A helical minibinder and its variants against a Lysobacter DUF3247 protein

An arginine projected from a strand of the target, a DUF3247 family protein from Lysobacter, at a site otherwise rich in valine, glycine and proline. Against this surface lay a helical minibinder of 84 residues. All structures and binding effects described here were predicted by computation, and none was measured.

Target sequence: MSRKIEHVHTDPAAIARIQERIEQLPGGAHVSLLMEDGEEIEGIVVVRPSAQLFFGPDGTEGTNARVRLSQPAMYQPESVANTDVWLDRIVLVRRLDPEPQPLPAPGH

Starting binder sequence: SKEEFLRVYREIARRPELMTPEQRETLRIFQEIGEEDPEYVRRVLDFASQQYLSYLERGGRDRREFQDVLLTHLRYHVLAYLRR

Each variant was made from the working design, the best at that point, and compared with it. All mutations were in the binder.

The first variant changed glutamine 51 to tyrosine in helix 3, where the glutamine had hydrogen-bonded to target Ser70. In the modelled complex, it bound far less favorably than the start. No reliable placement emerged for it, possibly because the ring was too large for the space.

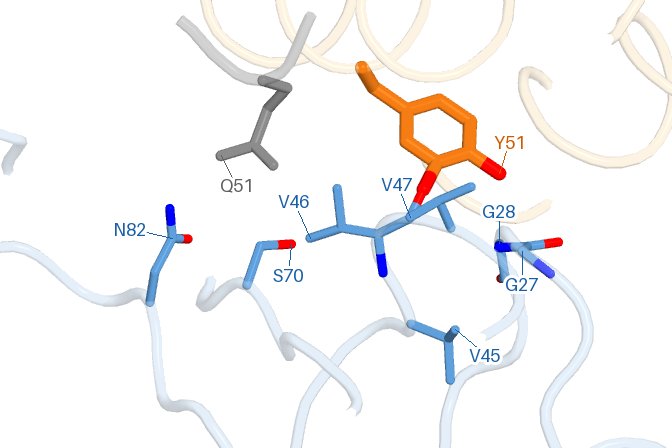
Glutamine 51 to tyrosine near target Val46, Ser70 and Asn82, with the old side chain gray, the new one orange and target residues blue. Only one of the repeated predictions is pictured each time, with dashes for its possible hydrogen bonds; the discussion ignores those that don't recur across predictions.

The second combined glutamate 32 to asparagine with tyrosine 76 to methionine. Glu32, in helix 2, had rested on target Pro106, while Tyr76, in helix 4, had hydrogen-bonded to target His30 and lain against Ile44, Pro72 and Met74. With both mutations, the binder was predicted to bind much worse. Its position on the target was uncertain, and neither mutation could be blamed alone.

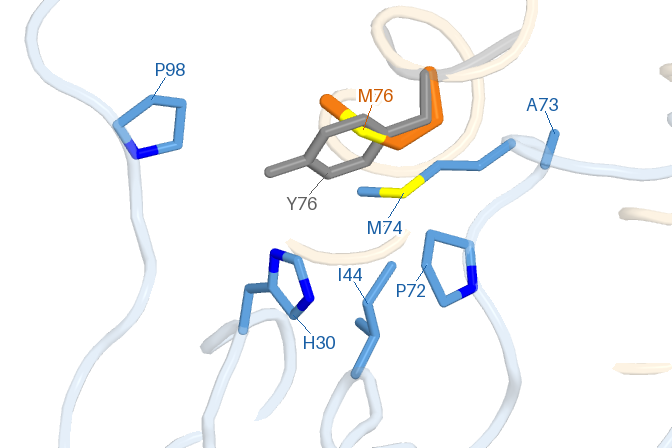
Tyrosine 76 to methionine, overlaid on the earlier pose, with target His30, Ile44, Pro72 and Met74.

Valine 69 to glutamine altered a helix 4 residue that sat against target Gly27 and Gly28. Computed affinity declined steeply. There was no dependable structure to inspect, but burying a polar amide without suitable partners may have been costly.

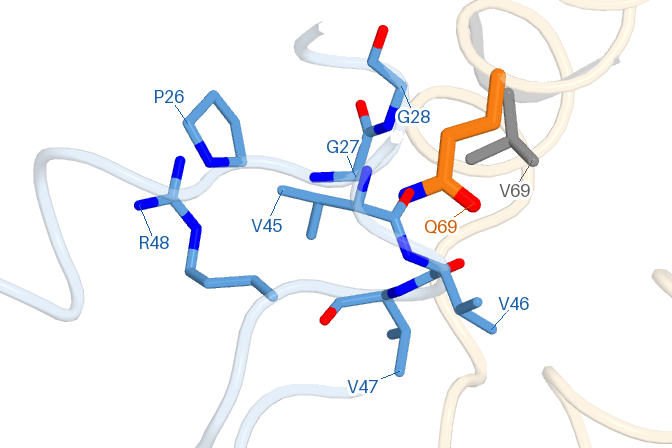
Valine 69 to glutamine, overlaid on the earlier pose, with target Gly27, Gly28 and Val46.

Arginine 58 to glutamate came together with threonine 72 to serine. Arg58, in helix 3, had touched target Val47 and lain close to the like charges of Arg66 and Arg68. Thr72, in helix 4, had met target Ile44 and hydrogen-bonded to the Gly28 backbone. The pair made for a far better predicted binder and became the working design. Glu58 formed salt bridges with both target arginines, and Ser72 kept the backbone bond, although binder Tyr76 lost contact with target His30 and Ile44. Turning repulsion into attraction seemed the likelier cause, but this variant alone could not separate the mutations.

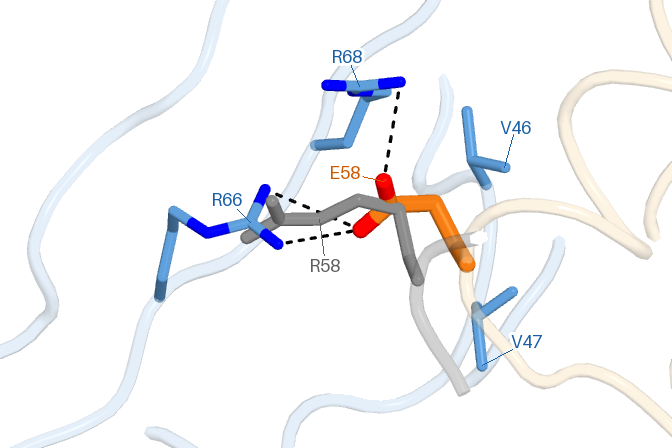
Arginine 58 to glutamate, with target Val47, Arg66 and Arg68.

Serine 72 to threonine then restored the original residue beside target Gly28 and Ile44. On this prediction, binding was about the same, and serine stayed. The pose shifted, but threonine made the same local contacts. Since either hydroxyl side chain served, the preceding gain could be assigned to Glu58.

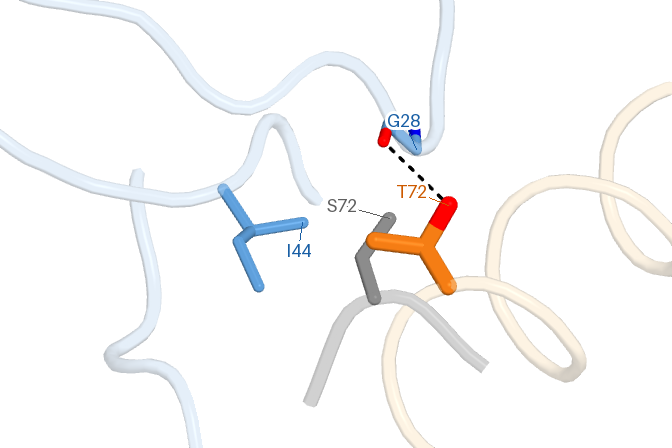
Serine 72 to threonine, with target Gly28 and Ile44.

Another variant joined glutamate 22 to arginine with aspartate 68 to alanine. Glu22, in helix 2, had leaned on target Pro98, and Asp68, in helix 4, had grazed target Gly27 and Gly28. Modelled engagement was severely impaired. The binder shifted, and both new side chains made only glancing contact. Both mutations made the binder less negative, perhaps a drawback near the target's arginines, but the local contacts did not explain so large a loss.

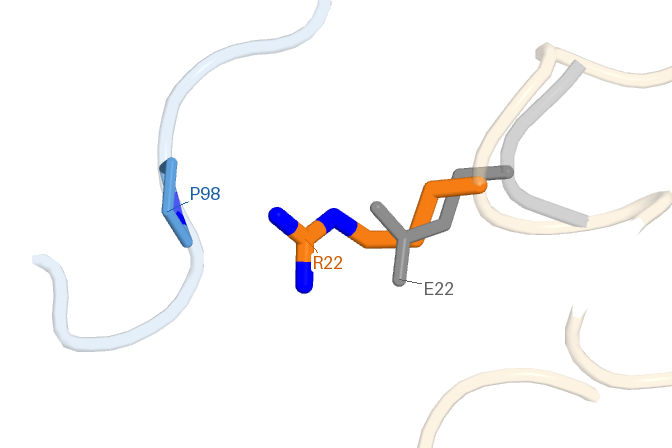
Glutamate 22 to arginine, with target Pro98.

Aspartate 68 to histidine changed only the residue skirting target Gly27 and Gly28. In simulation, this variant bound about as favorably as the working design and was not kept. Histidine was just as peripheral, suggesting that an acid was not required there.

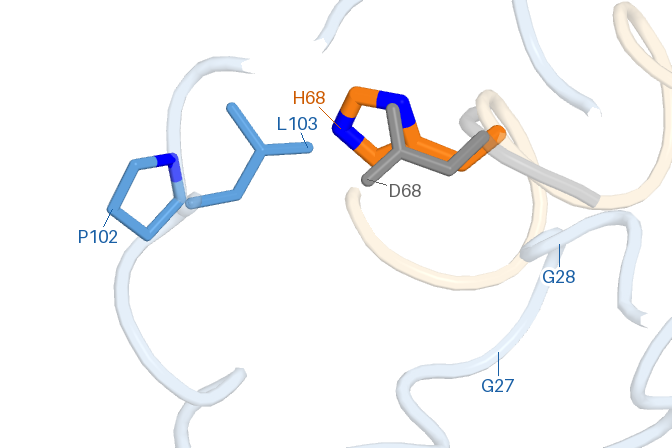
Aspartate 68 to histidine, with target Gly27, Gly28, Pro102 and Leu103.

Glutamine 50 to lysine affected a helix 3 residue just within reach of target Glu78 and Val80. The binder was expected to bind about equally well, and glutamine remained. Lysine found no lasting partner, so an opposite charge near target Glu78 was evidently not enough to make a salt bridge.

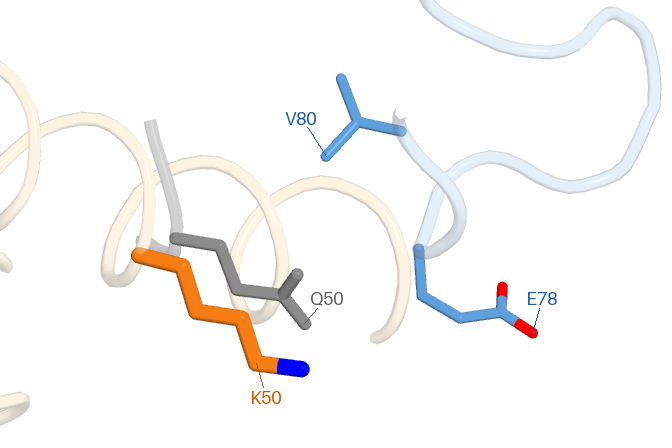
Glutamine 50 to lysine, with target Glu78 and Val80.

Glutamine 51 to valine removed the amide that hydrogen-bonded to target Ser70. Predicted affinity improved, and the mutation entered the working design. Valine only brushed Ser70, so no new bond accounted for the gain. Taken with the tyrosine result, this suggested that a compact side chain fitted the space more easily.

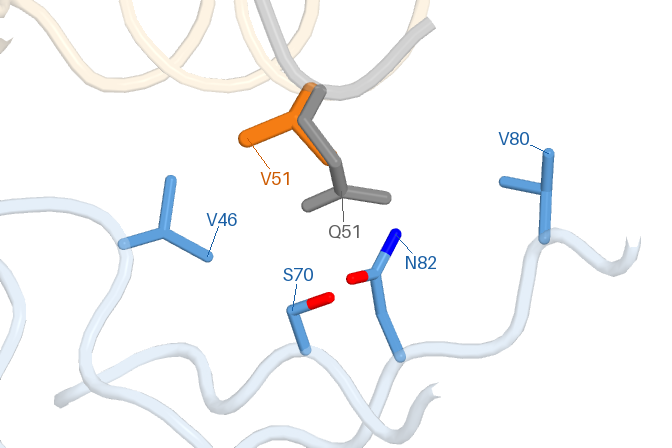
Glutamine 51 to valine, with target Val46, Ser70, Val80 and Asn82.

Phenylalanine 47 to tyrosine added a hydroxyl to a helix 3 ring lying along target Pro77, Glu78, Ser79 and Val80. In the model this made for an essentially unchanged binder, and it was set aside. Tyrosine gained a hydrogen bond to target Ser70 and contact with Pro72, which may only have repaid the cost of taking the hydroxyl out of water.

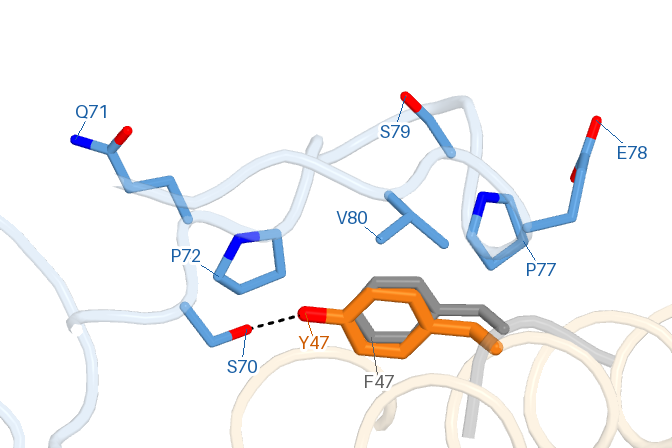
Phenylalanine 47 to tyrosine, with target Ser70, Pro72 and Pro77 through Val80.

Glutamate 57 to leucine replaced a helix 3 acid that formed a salt bridge with target Arg68. Predicted binding was neither clearly stronger nor weaker, and glutamate stayed. Leucine made no stable contact with the target. The bridge appeared dispensable, perhaps because binder Glu58 already engaged the same arginine.

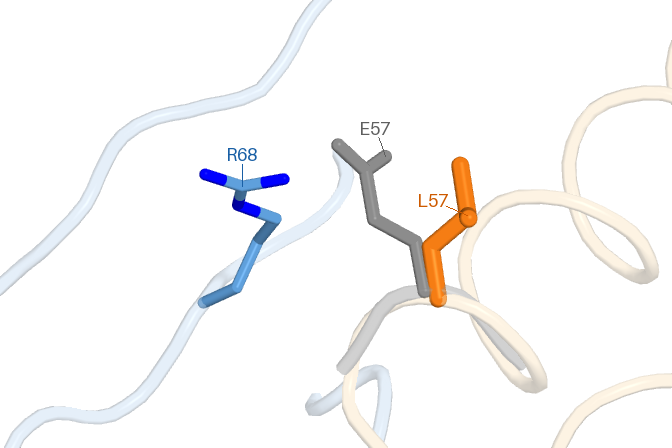
Glutamate 57 to leucine, with target Arg68.

Phenylalanine 47 to glycine removed the whole side chain facing target Pro77 through Val80. Computed engagement was enhanced, and this became the working design. Glycine itself hardly touched the target, but binder Arg43 and Gln50 gained hydrogen bonds to the backbone of target Glu78, Arg43 through its own backbone, while some packing was lost elsewhere. Although glycine usually destabilizes a helix, here it probably let the target loop draw closer.

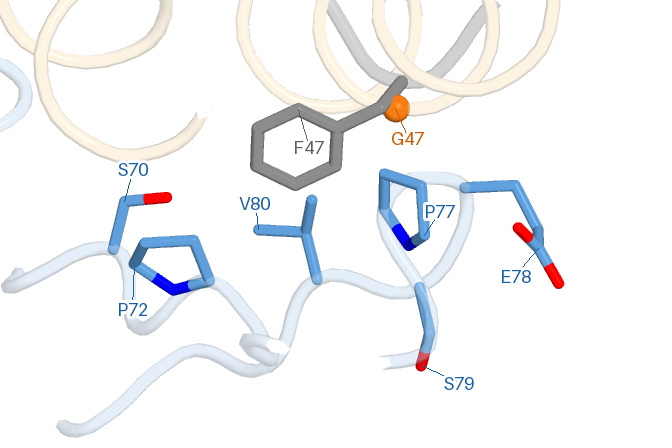
Phenylalanine 47 to glycine, with target Pro77, Glu78, Ser79 and Val80.

Histidine 77 to glutamine changed a helix 4 residue resting on target Pro77. The simulated variant bound about as favorably as the working design and was not adopted. Glutamine kept that contact and hydrogen-bonded to the backbone of target Ala73, but binder Tyr76 lost its bond to the backbone of target Met74, plausibly an even exchange.

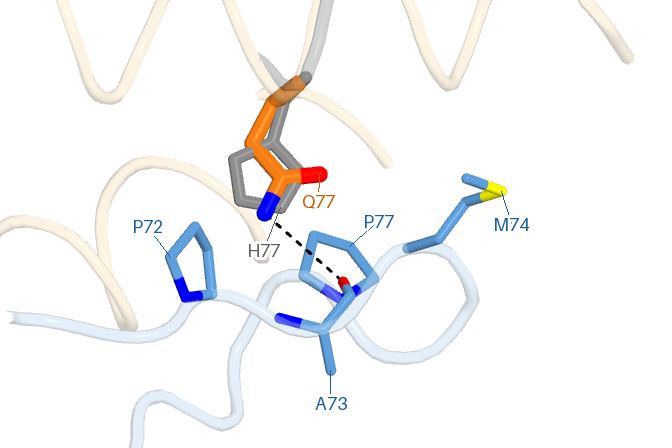
Histidine 77 to glutamine, with target Ala73, Met74 and Pro77.

Valine 51 to asparagine was paired with tyrosine 76 to isoleucine. Val51 now lay against target Val80, and Tyr76 covered target Pro72 and Met74, bonding to the latter's backbone. The binder was predicted to bind about equally well, so the working design stood. Asn51 hydrogen-bonded to target Ser70, and Ile76 nestled against target His30, Ile44 and Pro72. The mutations might each have been neutral, or might have cancelled.

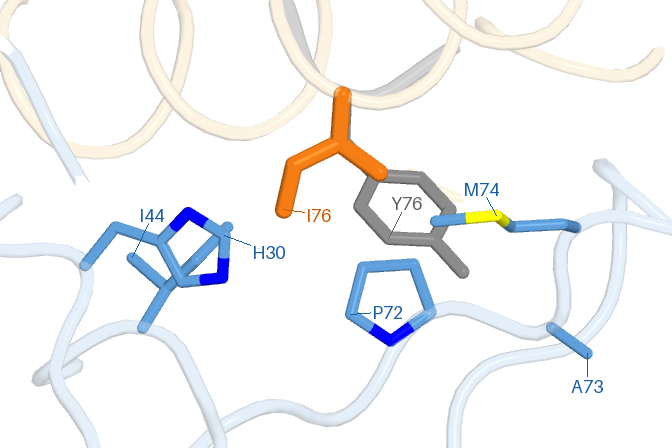
Tyrosine 76 to isoleucine in the double variant, with target His30, Ile44, Pro72 and Met74.

Tyrosine 76 to isoleucine was then made alone, again removing the ring from target Pro72 and Met74. Computed affinity held steady, and tyrosine was retained. Isoleucine's packing with target His30, Ile44 and Pro72 apparently made up for the lost contacts. By implication, asparagine had served about as well as valine at binder position 51, pointing to size more than polarity.

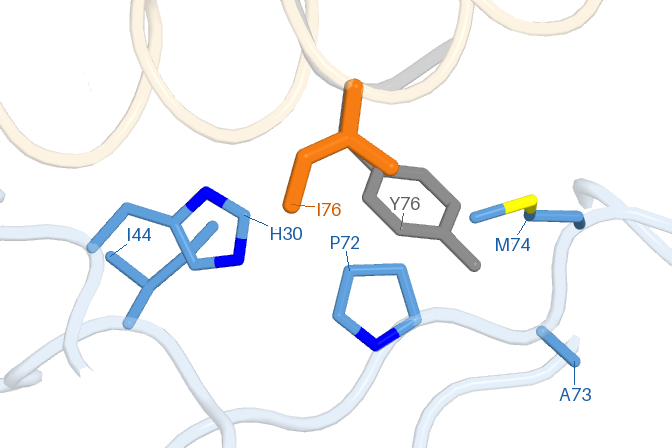
Tyrosine 76 to isoleucine alone, with target His30, Ile44, Pro72 and Met74.

Arginine 84 to lysine altered the binder's terminal residue, which had hydrogen-bonded to the backbone of target Met74. This made for a comparable predicted binder and was not carried forward. Lysine held no persistent contact, suggesting that a bond from the presumably mobile chain end was worth little.

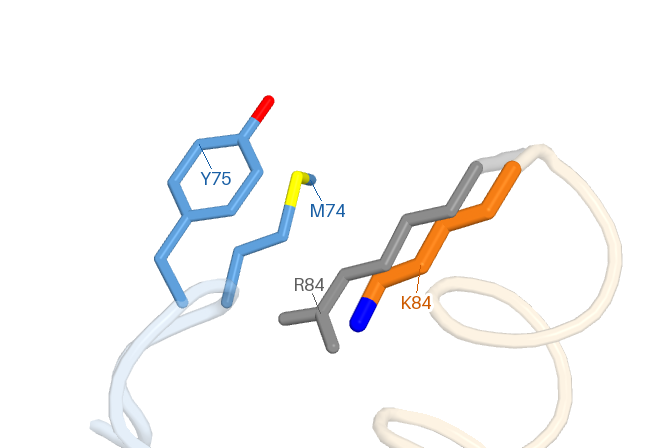
Arginine 84 to lysine, with target Met74 and Tyr75.

Glutamate 22 to serine shortened the side chain lying on target Pro98. On this prediction binding was little different, and glutamate remained. Serine scarcely reached the proline. Binder Glu22 and Asp68 had thus each been replaceable, leaving open whether the earlier loss came from arginine, alanine or their combination.

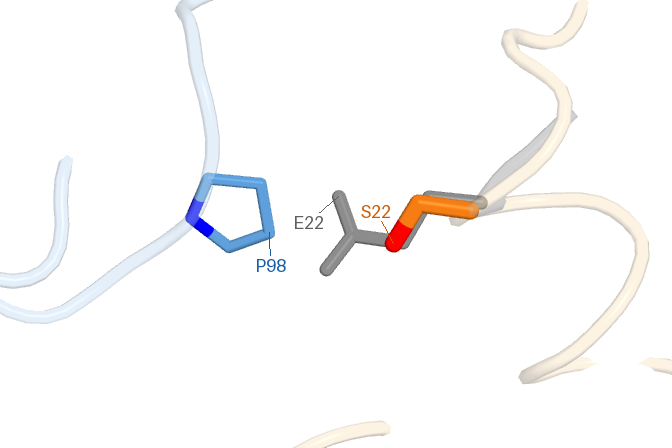
Glutamate 22 to serine, with target Pro98.

Valine 69 to leucine enlarged the side chain over target Gly27 and Gly28. Modelled engagement was preserved, and valine was kept. Leucine settled against target Val46 instead, while binder Gln50 lost its bond to target Glu78. Set beside the glutamine result, this suggested that nonpolar character mattered more here than exact shape.

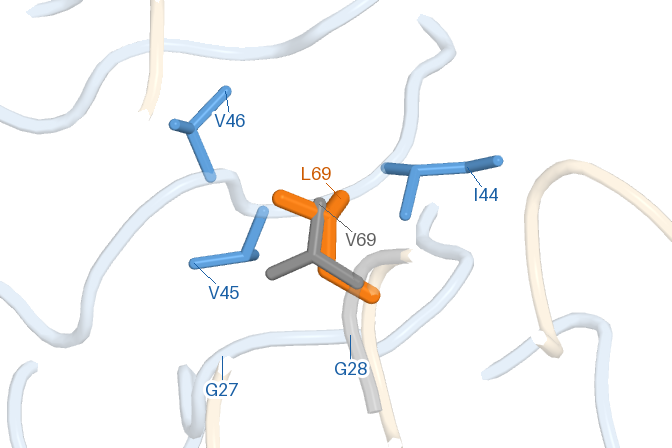
Valine 69 to leucine, with target Gly27, Gly28 and Val46.

The best design overall carried phenylalanine 47 to glycine, glutamine 51 to valine, arginine 58 to glutamate and threonine 72 to serine. It was predicted to bind far better than the start, with a confidently modelled interface.

Final binder sequence: SKEEFLRVYREIARRPELMTPEQRETLRIFQEIGEEDPEYVRRVLDGASQVYLSYLEEGGRDRREFQDVLLSHLRYHVLAYLRR

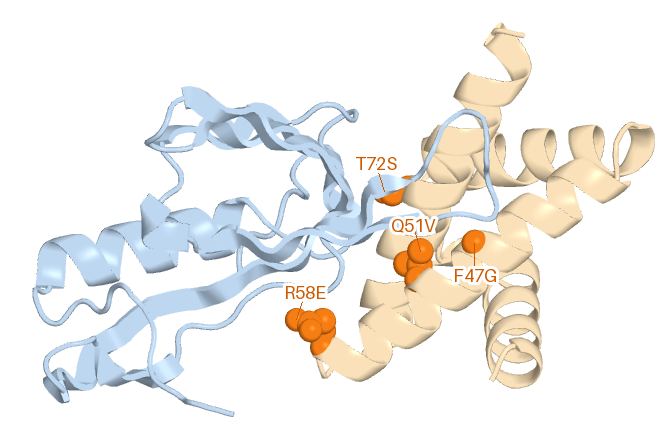
The whole final complex, with the target pale blue, the binder pale orange and the side chains that differ from the start as orange spheres.

The predictions favored an interface carried by binder helices 3 and 4. On helix 3, they most strongly preferred an acid at position 58, facing target Arg66 and Arg68. They also favored a compact residue at 51, near target Ser70 and Val80, and glycine over an aromatic ring at 47, beside the target's Pro77 and Glu78. On helix 4, they accepted valine or leucine at 69, serine or threonine at 72 to bond with the backbone of target Gly28, and tyrosine or isoleucine at 76 against target Pro72.

They disfavored arginine at binder position 58, a bulky ring at 51 and a polar amide at 69, as well as Asn32 with Met76 and Arg22 with Ala68. Added side-chain hydrogen bonds and peripheral contacts generally counted for little, and the predicted gains came with matching the target's charge and leaving room for its surface.